The target was a UPF0033 domain-containing protein from unclassified Euryarchaeota, possibly a single domain of it.

Target sequence: MSKVRRVDVLGFYCPVPVHEARRALNEMKEGEILEVISDDPETLHDIPALVARLNITLESVTENAGEFTFRLKNSEGKK

Starting antibody Fv, with heavy (HC) and light (LC) chains each numbered sequentially: VH: DVQLQESGPGLVKPSQSLSLTCSVTGYSITSRSYWNWIRQFPGNKLEWMGYITSEGYISYNPSLKNRVSITRDTSKNQFFLKLNSVTAEDTARYYCTRSKNQIWYWGQGTLVTVSA VL: DIVMTQSQKFMSTSVGDRVSITCKASQNILDLLAWYQQKPGQSPKLLIYSADNRFTGVPDRFTGSGSGTDFTLTINNMKSEDLADYFCQQLFKKPTTFGAGTKLELK

Predicted starting complex, target first:
Amino acid sequence: MSKVRRVDVLGFYCPVPVHEARRALNEMKEGEILEVISDDPETLHDIPALVARLNITLESVTENAGEFTFRLKNSEGKK
Amino acid sequence: DVQLQESGPGLVKPSQSLSLTCSVTGYSITSRSYWNWIRQFPGNKLEWMGYITSEGYISYNPSLKNRVSITRDTSKNQFFLKLNSVTAEDTARYYCTRSKNQIWYWGQGTLVTVSA
Amino acid sequence: DIVMTQSQKFMSTSVGDRVSITCKASQNILDLLAWYQQKPGQSPKLLIYSADNRFTGVPDRFTGSGSGTDFTLTINNMKSEDLADYFCQQLFKKPTTFGAGTKLELK
């Protein structure tokens, strides 16, 4: 069963949200889901760039009242 | 090169609203950046008041949340500060700034005195 | 809010001296610290970003060091044009906050 890990980085400036997201992904197994919660608009650019660099999947981005939730699926088959 | 220039009244009476304009040249306020207001009190203490981003997202210092509003007019390449219910403690030099990543560019600042 | 403390408000110095100005954060801010120079009647000017990176055009006699909670701005071979206020800014967590400043004065 897929486990969802949440990383709450509300209030933090770039590059903290991306660094915390990368750190969490490195600790996670293939196919596990990471949710990153941010209120820094730079994450709308930085998280997709991280996803592309790591060759993982960005499943969704949702926004509510200036808070962004990124749903990332960790890579399968990636070493 | 980005240039920022503050303008507005230099004297405001207590209980009224302070309104300032930042005129930006050399860079579009719709291009990816944060557009901030920062004030410097007598004695040199600095306080970040808030920002509006190039996409229109707003964030305020919680200490000022109920009194401050930041807006913009993209057609004039300007953004604005309104601070309500001012007191003498709001006397300060007000700066508009552009920030991106860890690099901040500052306007020249405009002195606003709150006095009866 | 993260409190940025510059323990010395004034420092007396002479041309040619090595001057060290300190800034302490109330919590770990990684290396997300900037240093500014401000002269009377002027806006702040960025010297150092991310604790130890000189901004474009800043003389190499200015160096930044530190991480975590303790940071230092060092001016080697102090010049008369370096007489100014110096303050730090943390860019780790909202709201961004500033030290109260250290004013360099001639002996």
């Amino acid at each position: 069963m897929s486990k969802v890990r949440r990383v709450d980085v509300l209030g933090f400036y770039c590059p903290v949200p991306v660094h915390e997201a990368r750190r969490a992904l490195n600790e996670m197994k293939e196919g596990e889901i990471l949710e990153v919660i941010s209120d820094d608009p730079e994450t709308l650019h930085d998280i997709p760039a991280l996803v592309a660099r790591l060759n993982i999947t960005l499943e969704s981005v949702t926004e509510n009242a200036g808070e962004f939730t990124f749903r990332l699926k960790n890579s399968e088959g990636k070493k | 090169d980005v240039q920022l220039q503050e303008s507005g009244p230099g004297l405001v009476k207590p209980s009224q609203s302070l309104s300032l304009t930042c005129s930006v040249t050399g860079y579009s306020i719709t291009s990816r950046s944060y557009w901030n207001w920062i004030r410097q009190f007598p004695g040199n203490k600095l306080e970040w008041m808030g920002y509006i981003t190039s996409e229109g997202y707003i964030s305020y210092n919680p200490s000022l949340k109920n009194r401050v509003s930041i807006t913009r007019d993209t057609s004039k390449n300007q953004f604005f500060l309104k601070l309500n219910s001012v007191t003498a403690e709001d006397t300060a030099r007000y700066y508009c700034t552009r920030s991106k990543n860890q690099i901040w560019y500052w306007g020249q600042g405009t002195l606003v005195t709150v006095s009866a | 809010d993260i409190v940025m403390t510059q323990s010395q408000k004034f420092m007396s110095t002479s041309v040619g001296d090595r001057v060290s100005i300190t800034c302490k954060a109330s919590q770990n801010i990684l290396d997300l610290l900037a240093w500014y120079q401000q002269k009377p009647g002027q806006s702040p000017k960025l010297l150092i970003y991310s604790a130890d990176n000189r901004f474009t055009g800043v003389p190499d006699r200015f160096t930044g060091s530190g991480s975590g909670t303790d940071f230092t701005l060092t001016i080697n071979n102090m010049k008369s044009e370096d007489l100014a206020d110096y303050f730090c800014q943390q860019l780790f967590k909202k709201p961004t906050t500033f030290g109260a400043g250290t004013k360099l004065e001639l002996k």

Every structure and binding outcome described here came from computation, not from experiment.

The first variant was HC Y51F, in CDR-H2, where Tyr51 only grazed the target's Asp39 and Pro41. It was predicted to bind about as tightly as the parent sequence, here the starting design, and was not kept. Phe51 rested against Pro41, while HC Tyr57 lost its packing with target Glu63. The hydroxyl appeared dispensable.

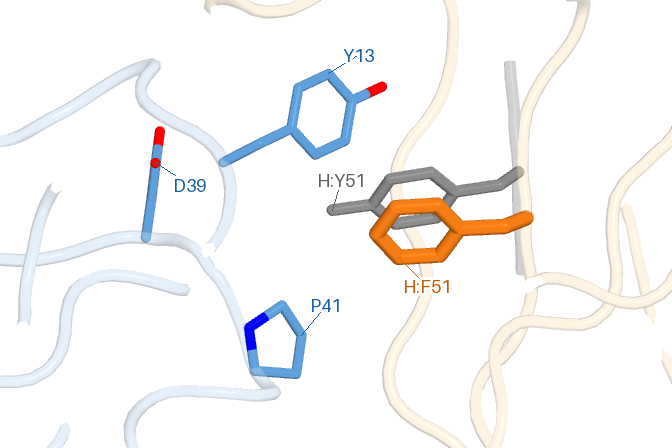
HC Y51F near target Tyr13, Asp39 and Pro41, with the old side chain in gray, the new one in orange and target residues in blue. In every panel, a dashed line is a polar contact in that particular model; only those that persist from model to model count as bonds in the text.

LC P95D replaced a CDR-L3 proline that lightly touched target Tyr13. Predicted affinity fell relative to the parent sequence, and the mutation was dropped. No reliable binding pose emerged. Proline restricts the backbone, so it may have been holding the loop in shape for its neighbors.

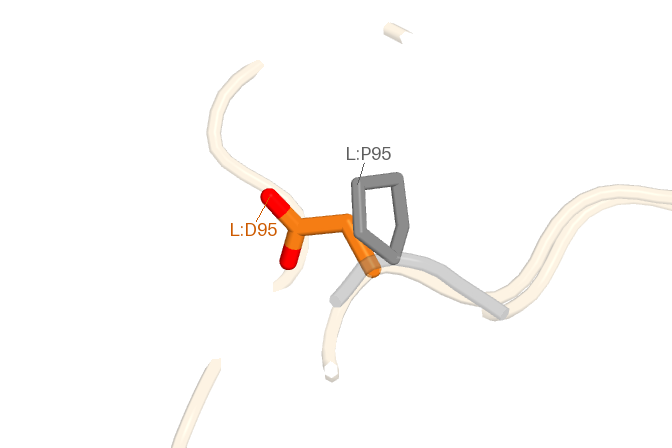
LC P95D, with no target residue close enough to be drawn.

HC T53I changed a CDR-H2 threonine that lay against target Pro41. Binding was predicted to deteriorate, so the parent sequence stood. The complex could not be modelled with confidence. Isoleucine trades threonine's hydroxyl for more branched hydrocarbon, which perhaps fitted poorly, but there were no contacts to confirm this.

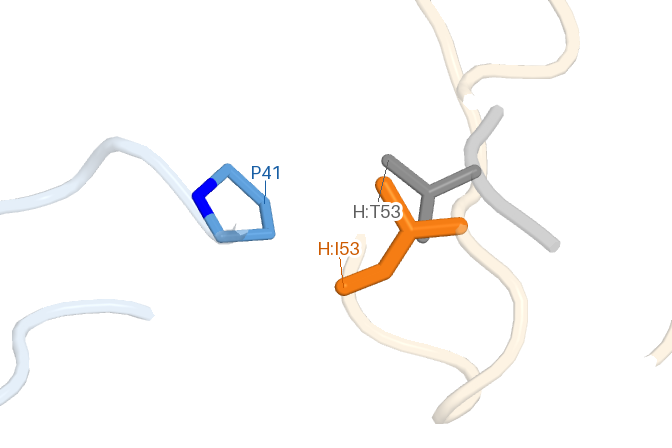
HC T53I beside target Pro41.

HC E55L removed a CDR-H2 glutamate that hydrogen-bonded to target His45. The result was a predicted binder about as tight as the parent sequence, and it was set aside. Leu55 merely brushed target Leu44, and HC Tyr57 lost its hydrogen bond to target Glu63. Neither lost bond seemed essential.

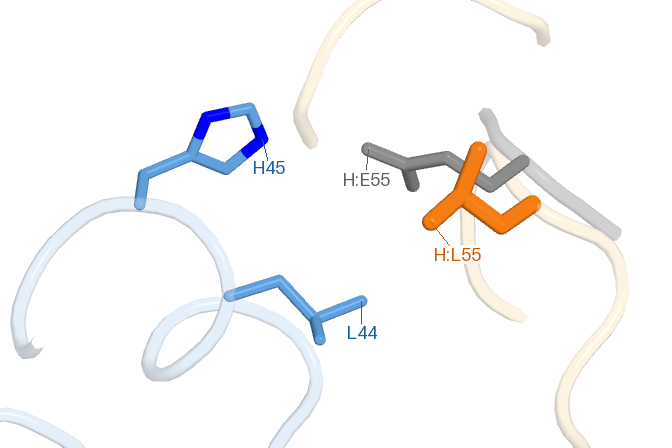
HC E55L with target Leu44 and His45.

LC T96S trimmed a methyl group from a CDR-L3 threonine in contact with target Tyr13. Computed affinity stayed roughly level, and the parent sequence was retained. Ser96 still met Tyr13, suggesting that a small residue sufficed. Elsewhere, HC Arg32 lost its salt bridge to target Asp46, and HC Glu55 its bond to target His45.

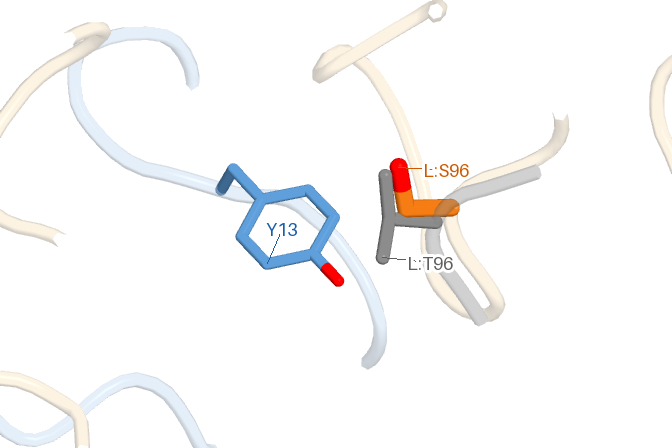
LC T96S against target Tyr13.

HC Y34A truncated a CDR-H1 tyrosine that hydrogen-bonded to target Asp40 and leaned on Glu42. Binding was expected to persist essentially unchanged, and the mutation was not adopted. Ala34 hardly reached target Pro41. HC Tyr51 gained a hydrogen bond to the target's Asp39 backbone, and HC Glu55 and Asn101 met target Leu44 and Cys14, respectively. HC Arg32 lost target Asp46, while HC Tyr57 lost Pro41 and its bond to Glu63. These shifts may have cancelled out, or the tyrosine may have contributed little.

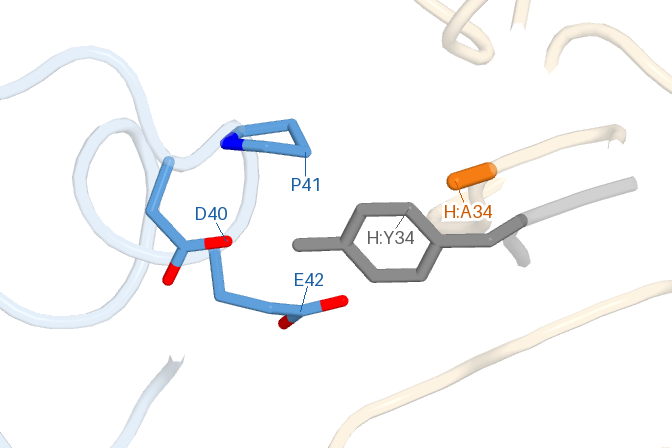
HC Y34A near target Asp40, Pro41 and Glu42.

LC T96Y put an aromatic ring in place of the threonine touching target Tyr13. This gave a looser predicted binder than the parent sequence and was discarded. The model settled on no dependable pose. Since serine had been tolerated, the likeliest explanation was too little room for a ring.

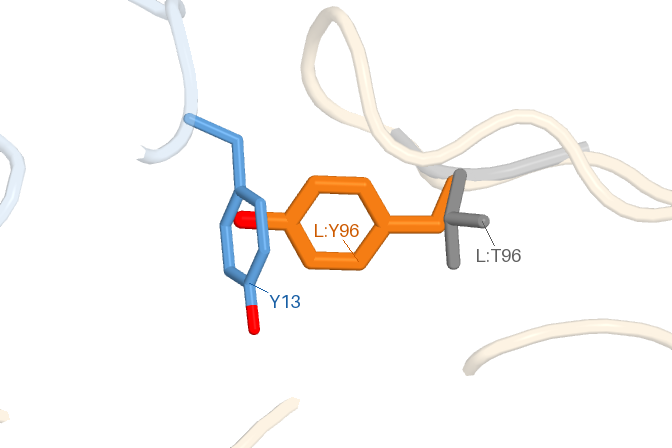
LC T96Y beside target Tyr13.

LC K93M exchanged a CDR-L3 lysine that lay along target Phe12. Predicted affinity held about steady, and the parent sequence remained in place. Met93 made the same contact, so the lysine probably served through its hydrocarbon stem more than its charge.

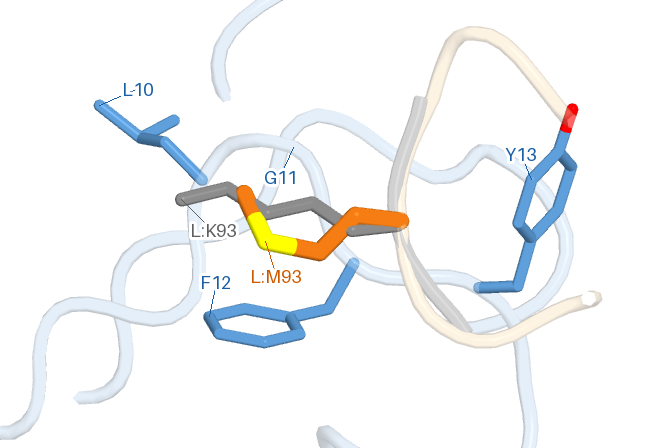
LC K93M with target Leu10, Gly11, Phe12 and Tyr13.

LC K94L altered the next lysine, which formed a salt bridge with target Asp39, nestled against Gly11 and Tyr13, and shared a backbone hydrogen bond with Gly11. Modelled binding deteriorated sharply, and the variant was abandoned. No credible pose was found. Leucine cannot pair with a carboxylate, so the charge at this position probably helped anchor the loop.

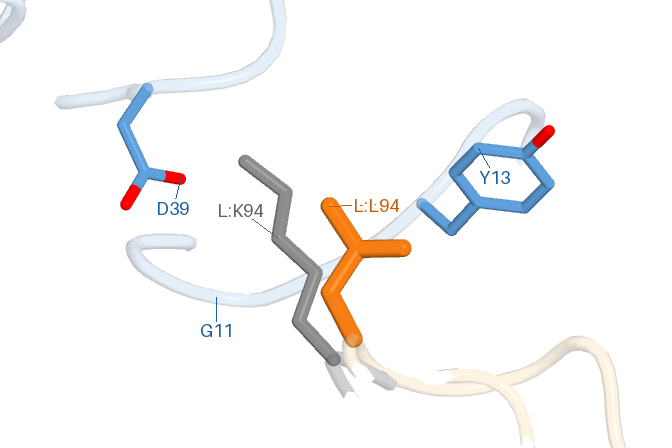
LC K94L near target Gly11, Tyr13 and Asp39.

LC F92V shrank a CDR-L3 phenylalanine that contacted target Phe12 and Val16 and made a backbone-to-backbone hydrogen bond with Tyr13. The variant was predicted to bind more tightly and became the new parent sequence. Val92 kept the Phe12 contact and the backbone bond but no longer reached Val16. The contacts alone did not explain the gain, though valine's preference for an extended backbone may have suited the pairing with Tyr13.

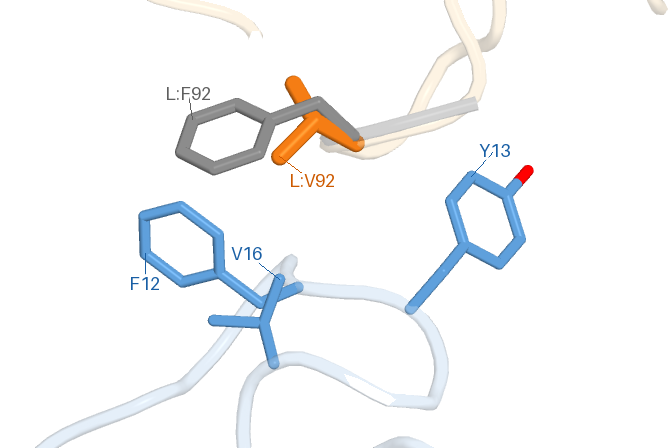
LC F92V with target Phe12, Tyr13 and Val16.

HC K100P changed a CDR-H3 lysine that had no consistent contact with the target. Computed affinity dropped below that of the parent sequence, so Lys100 stayed. Pro100 made no stable contact either. The cost may have come from constraining the loop, or from removing a positive charge near an acidic surface.

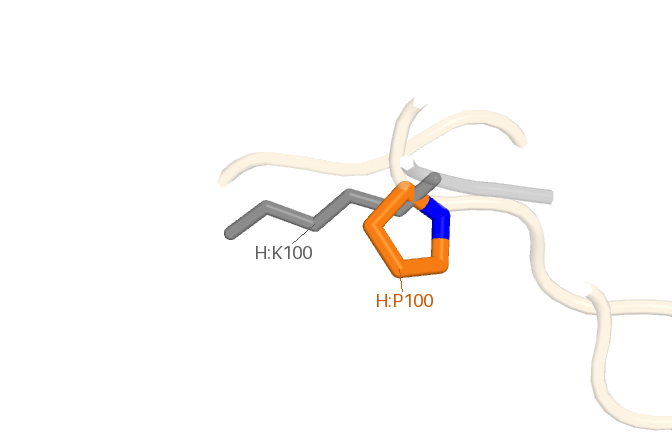
HC K100P, with no target residue near enough to be drawn.

HC Y34M replaced the CDR-H1 tyrosine hydrogen-bonded to target Asp40. Binding was predicted to improve, and the mutation joined LC F92V in the parent sequence. Met34 fitted against target Tyr13 and Asp40. HC Glu55 traded its bond to target His45 for contact with Pro41, HC Tyr57 shifted from target Pro41 to Gly66, and HC Arg32 lost target Asp46. A flexible, nonpolar side chain seemed to pay off by reaching Tyr13, which neither tyrosine nor alanine had done.

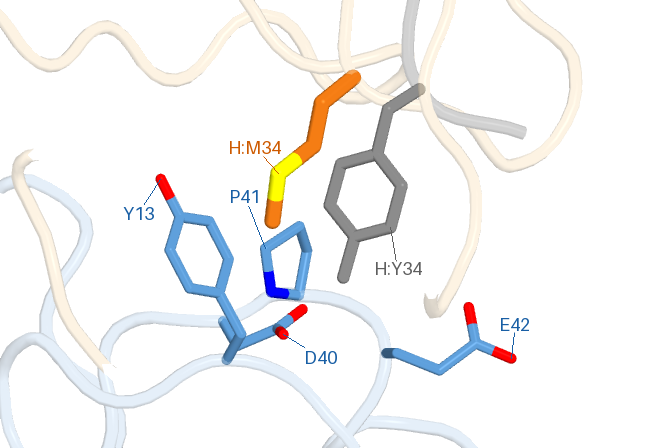
HC Y34M among target Tyr13, Asp40, Pro41 and Glu42.

HC K100R substituted the CDR-H3 lysine, which in this parent sequence just skimmed target Glu42. The resulting binder was predicted to be about equally tight and was not carried forward. Arg100 formed a salt bridge with Glu42. Either basic residue apparently served, and the added bridge brought no clear benefit.

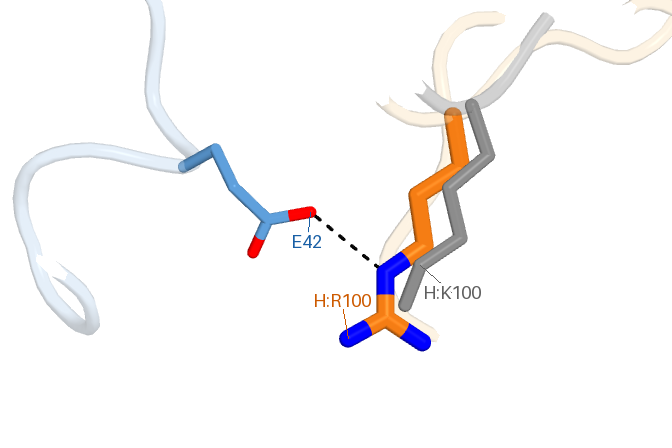
HC K100R with target Glu42.

HC T53E introduced an acid in place of the threonine resting on target Pro41. Predicted affinity fell steeply, and the parent sequence was kept. Glu53 still touched Pro41, but HC Met34 lost target Tyr13 and HC Glu55 lost Pro41. HC Arg32 regained target Asp46, and HC Tyr57 picked up Pro41 and Leu44. A negative charge near the target's Asp40 and Glu42 was plausibly repelled.

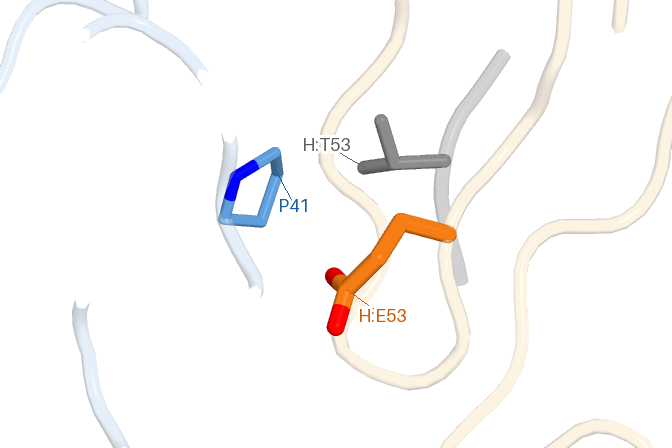
HC T53E against target Pro41.

LC L32V shortened a CDR-L1 leucine that sat against target Pro15. Binding was computed to deteriorate markedly, and the mutation was rejected. The variant could not be placed on the target with confidence. Valine is one carbon shorter and branches closer to the backbone, so it may have failed to reach the proline ring.

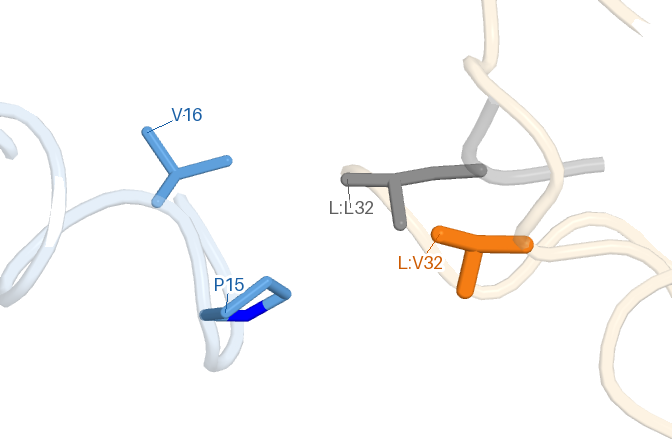
LC L32V near target Pro15 and Val16.

LC K93M was tried again, now alongside LC F92V and HC Y34M, with Lys93 still lying on target Phe12. It gave a predicted binder on a par with the parent sequence and was not retained. Met93 preserved the contact, again suggesting that the charge mattered little.

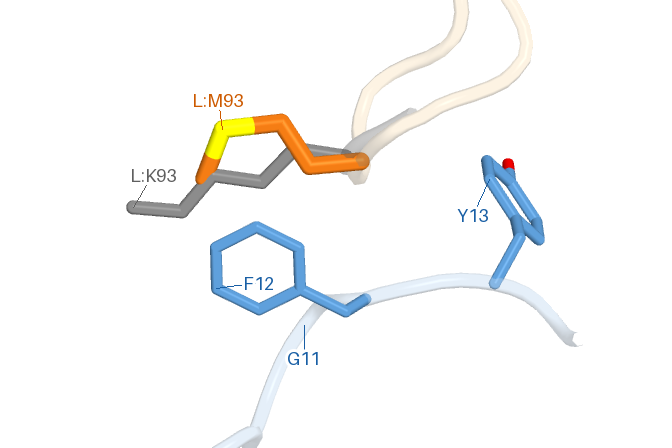
LC K93M with target Gly11, Phe12 and Tyr13.

HC R32K swapped a CDR-H1 arginine that formed a salt bridge with target Glu42 and lay against His45. Predicted affinity declined severely, so Arg32 stayed. Lys32 held no lasting contact with the target. Charge alone was evidently insufficient: arginine's longer reach and flat guanidinium group probably let it engage the carboxylate and the histidine ring together.

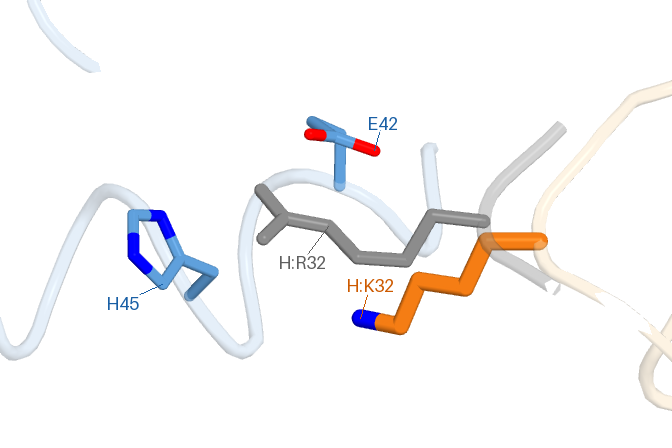
HC R32K near target Glu42 and His45.

HC T53Y placed an aromatic residue where threonine touched target Pro41. Modelled binding improved, and the variant became the parent sequence. Tyr53 lay against Pro41 and added a hydrogen bond to target Glu42. HC Arg32 recovered its salt bridge to target Asp46, HC Glu55 moved from Pro41 back to its bond with target His45, and HC Tyr57 returned from target Gly66 to Pro41. Tyrosine likely suited the site because its ring could cover the proline while its hydroxyl donated a bond to the acid, a combination that neither isoleucine nor glutamate offered.

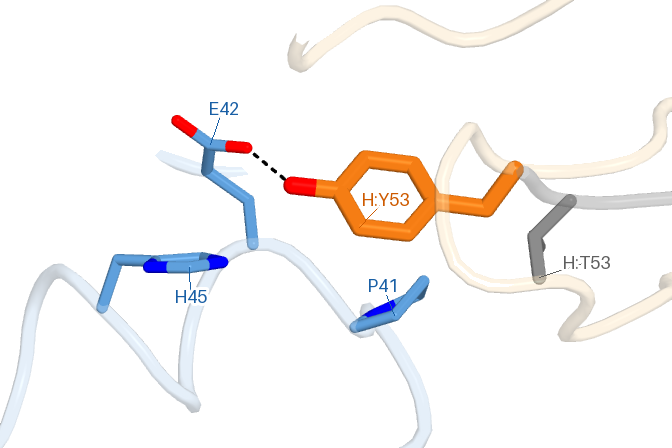
HC T53Y with target Pro41, Glu42 and His45.

The best design overall carried LC F92V + HC Y34M + HC T53Y. It had a confidently modelled interface and was predicted to bind far more tightly than the starting design.

Final sequence: VH: DVQLQESGPGLVKPSQSLSLTCSVTGYSITSRSMWNWIRQFPGNKLEWMGYIYSEGYISYNPSLKNRVSITRDTSKNQFFLKLNSVTAEDTARYYCTRSKNQIWYWGQGTLVTVSA VL: DIVMTQSQKFMSTSVGDRVSITCKASQNILDLLAWYQQKPGQSPKLLIYSADNRFTGVPDRFTGSGSGTDFTLTINNMKSEDLADYFCQQLVKKPTTFGAGTKLELK

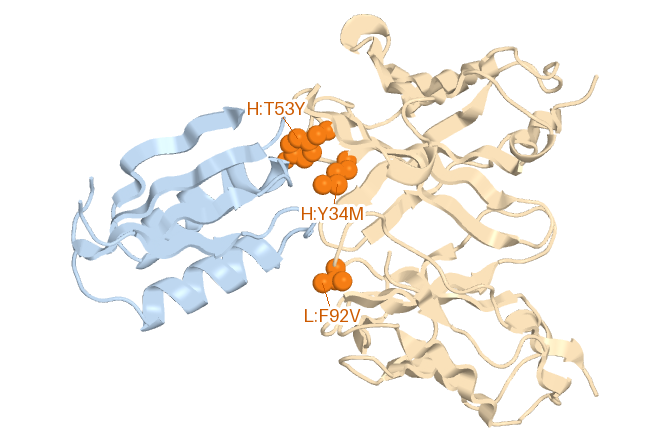
The whole final complex, with the target in pale blue, the binder in pale orange and the side chains that differ from the start as orange spheres.

The predictions favored a binder that gripped two parts of this target. On the loop from Gly11 to Pro15, they favored backbone pairing from LC Val92 and Lys94, with Lys94 also bridging to the target's Asp39. Nonpolar contact mattered here too: leucine at LC 32 for target Pro15, methionine at HC 34 for target Tyr13, and a compact valine at LC 92 for target Phe12. LC 95 did better as proline, LC 96 needed to stay small, and LC 93 accepted lysine or methionine.

On the acidic helical patch from target Pro41 to Asp46, they favored arginine at HC 32 for Glu42, His45 and Asp46, and tyrosine at HC 53 for Pro41 and Glu42. Either lysine or arginine served at HC 100, where the lysine bridged to Glu42 in the final model. HC 51 and 55 tolerated the substitutions tried. HC Tyr57 covered target Pro41, Leu44, Glu63 and Phe68, and HC Gln102 bonded to the target's Cys14 backbone, but neither was varied.

The predictions argued most strongly against leucine at LC 94, valine at LC 32, lysine at HC 32 and glutamate at HC 53. They also disfavored isoleucine at HC 53, aspartate at LC 95, a bulky ring at LC 96 and proline at HC 100.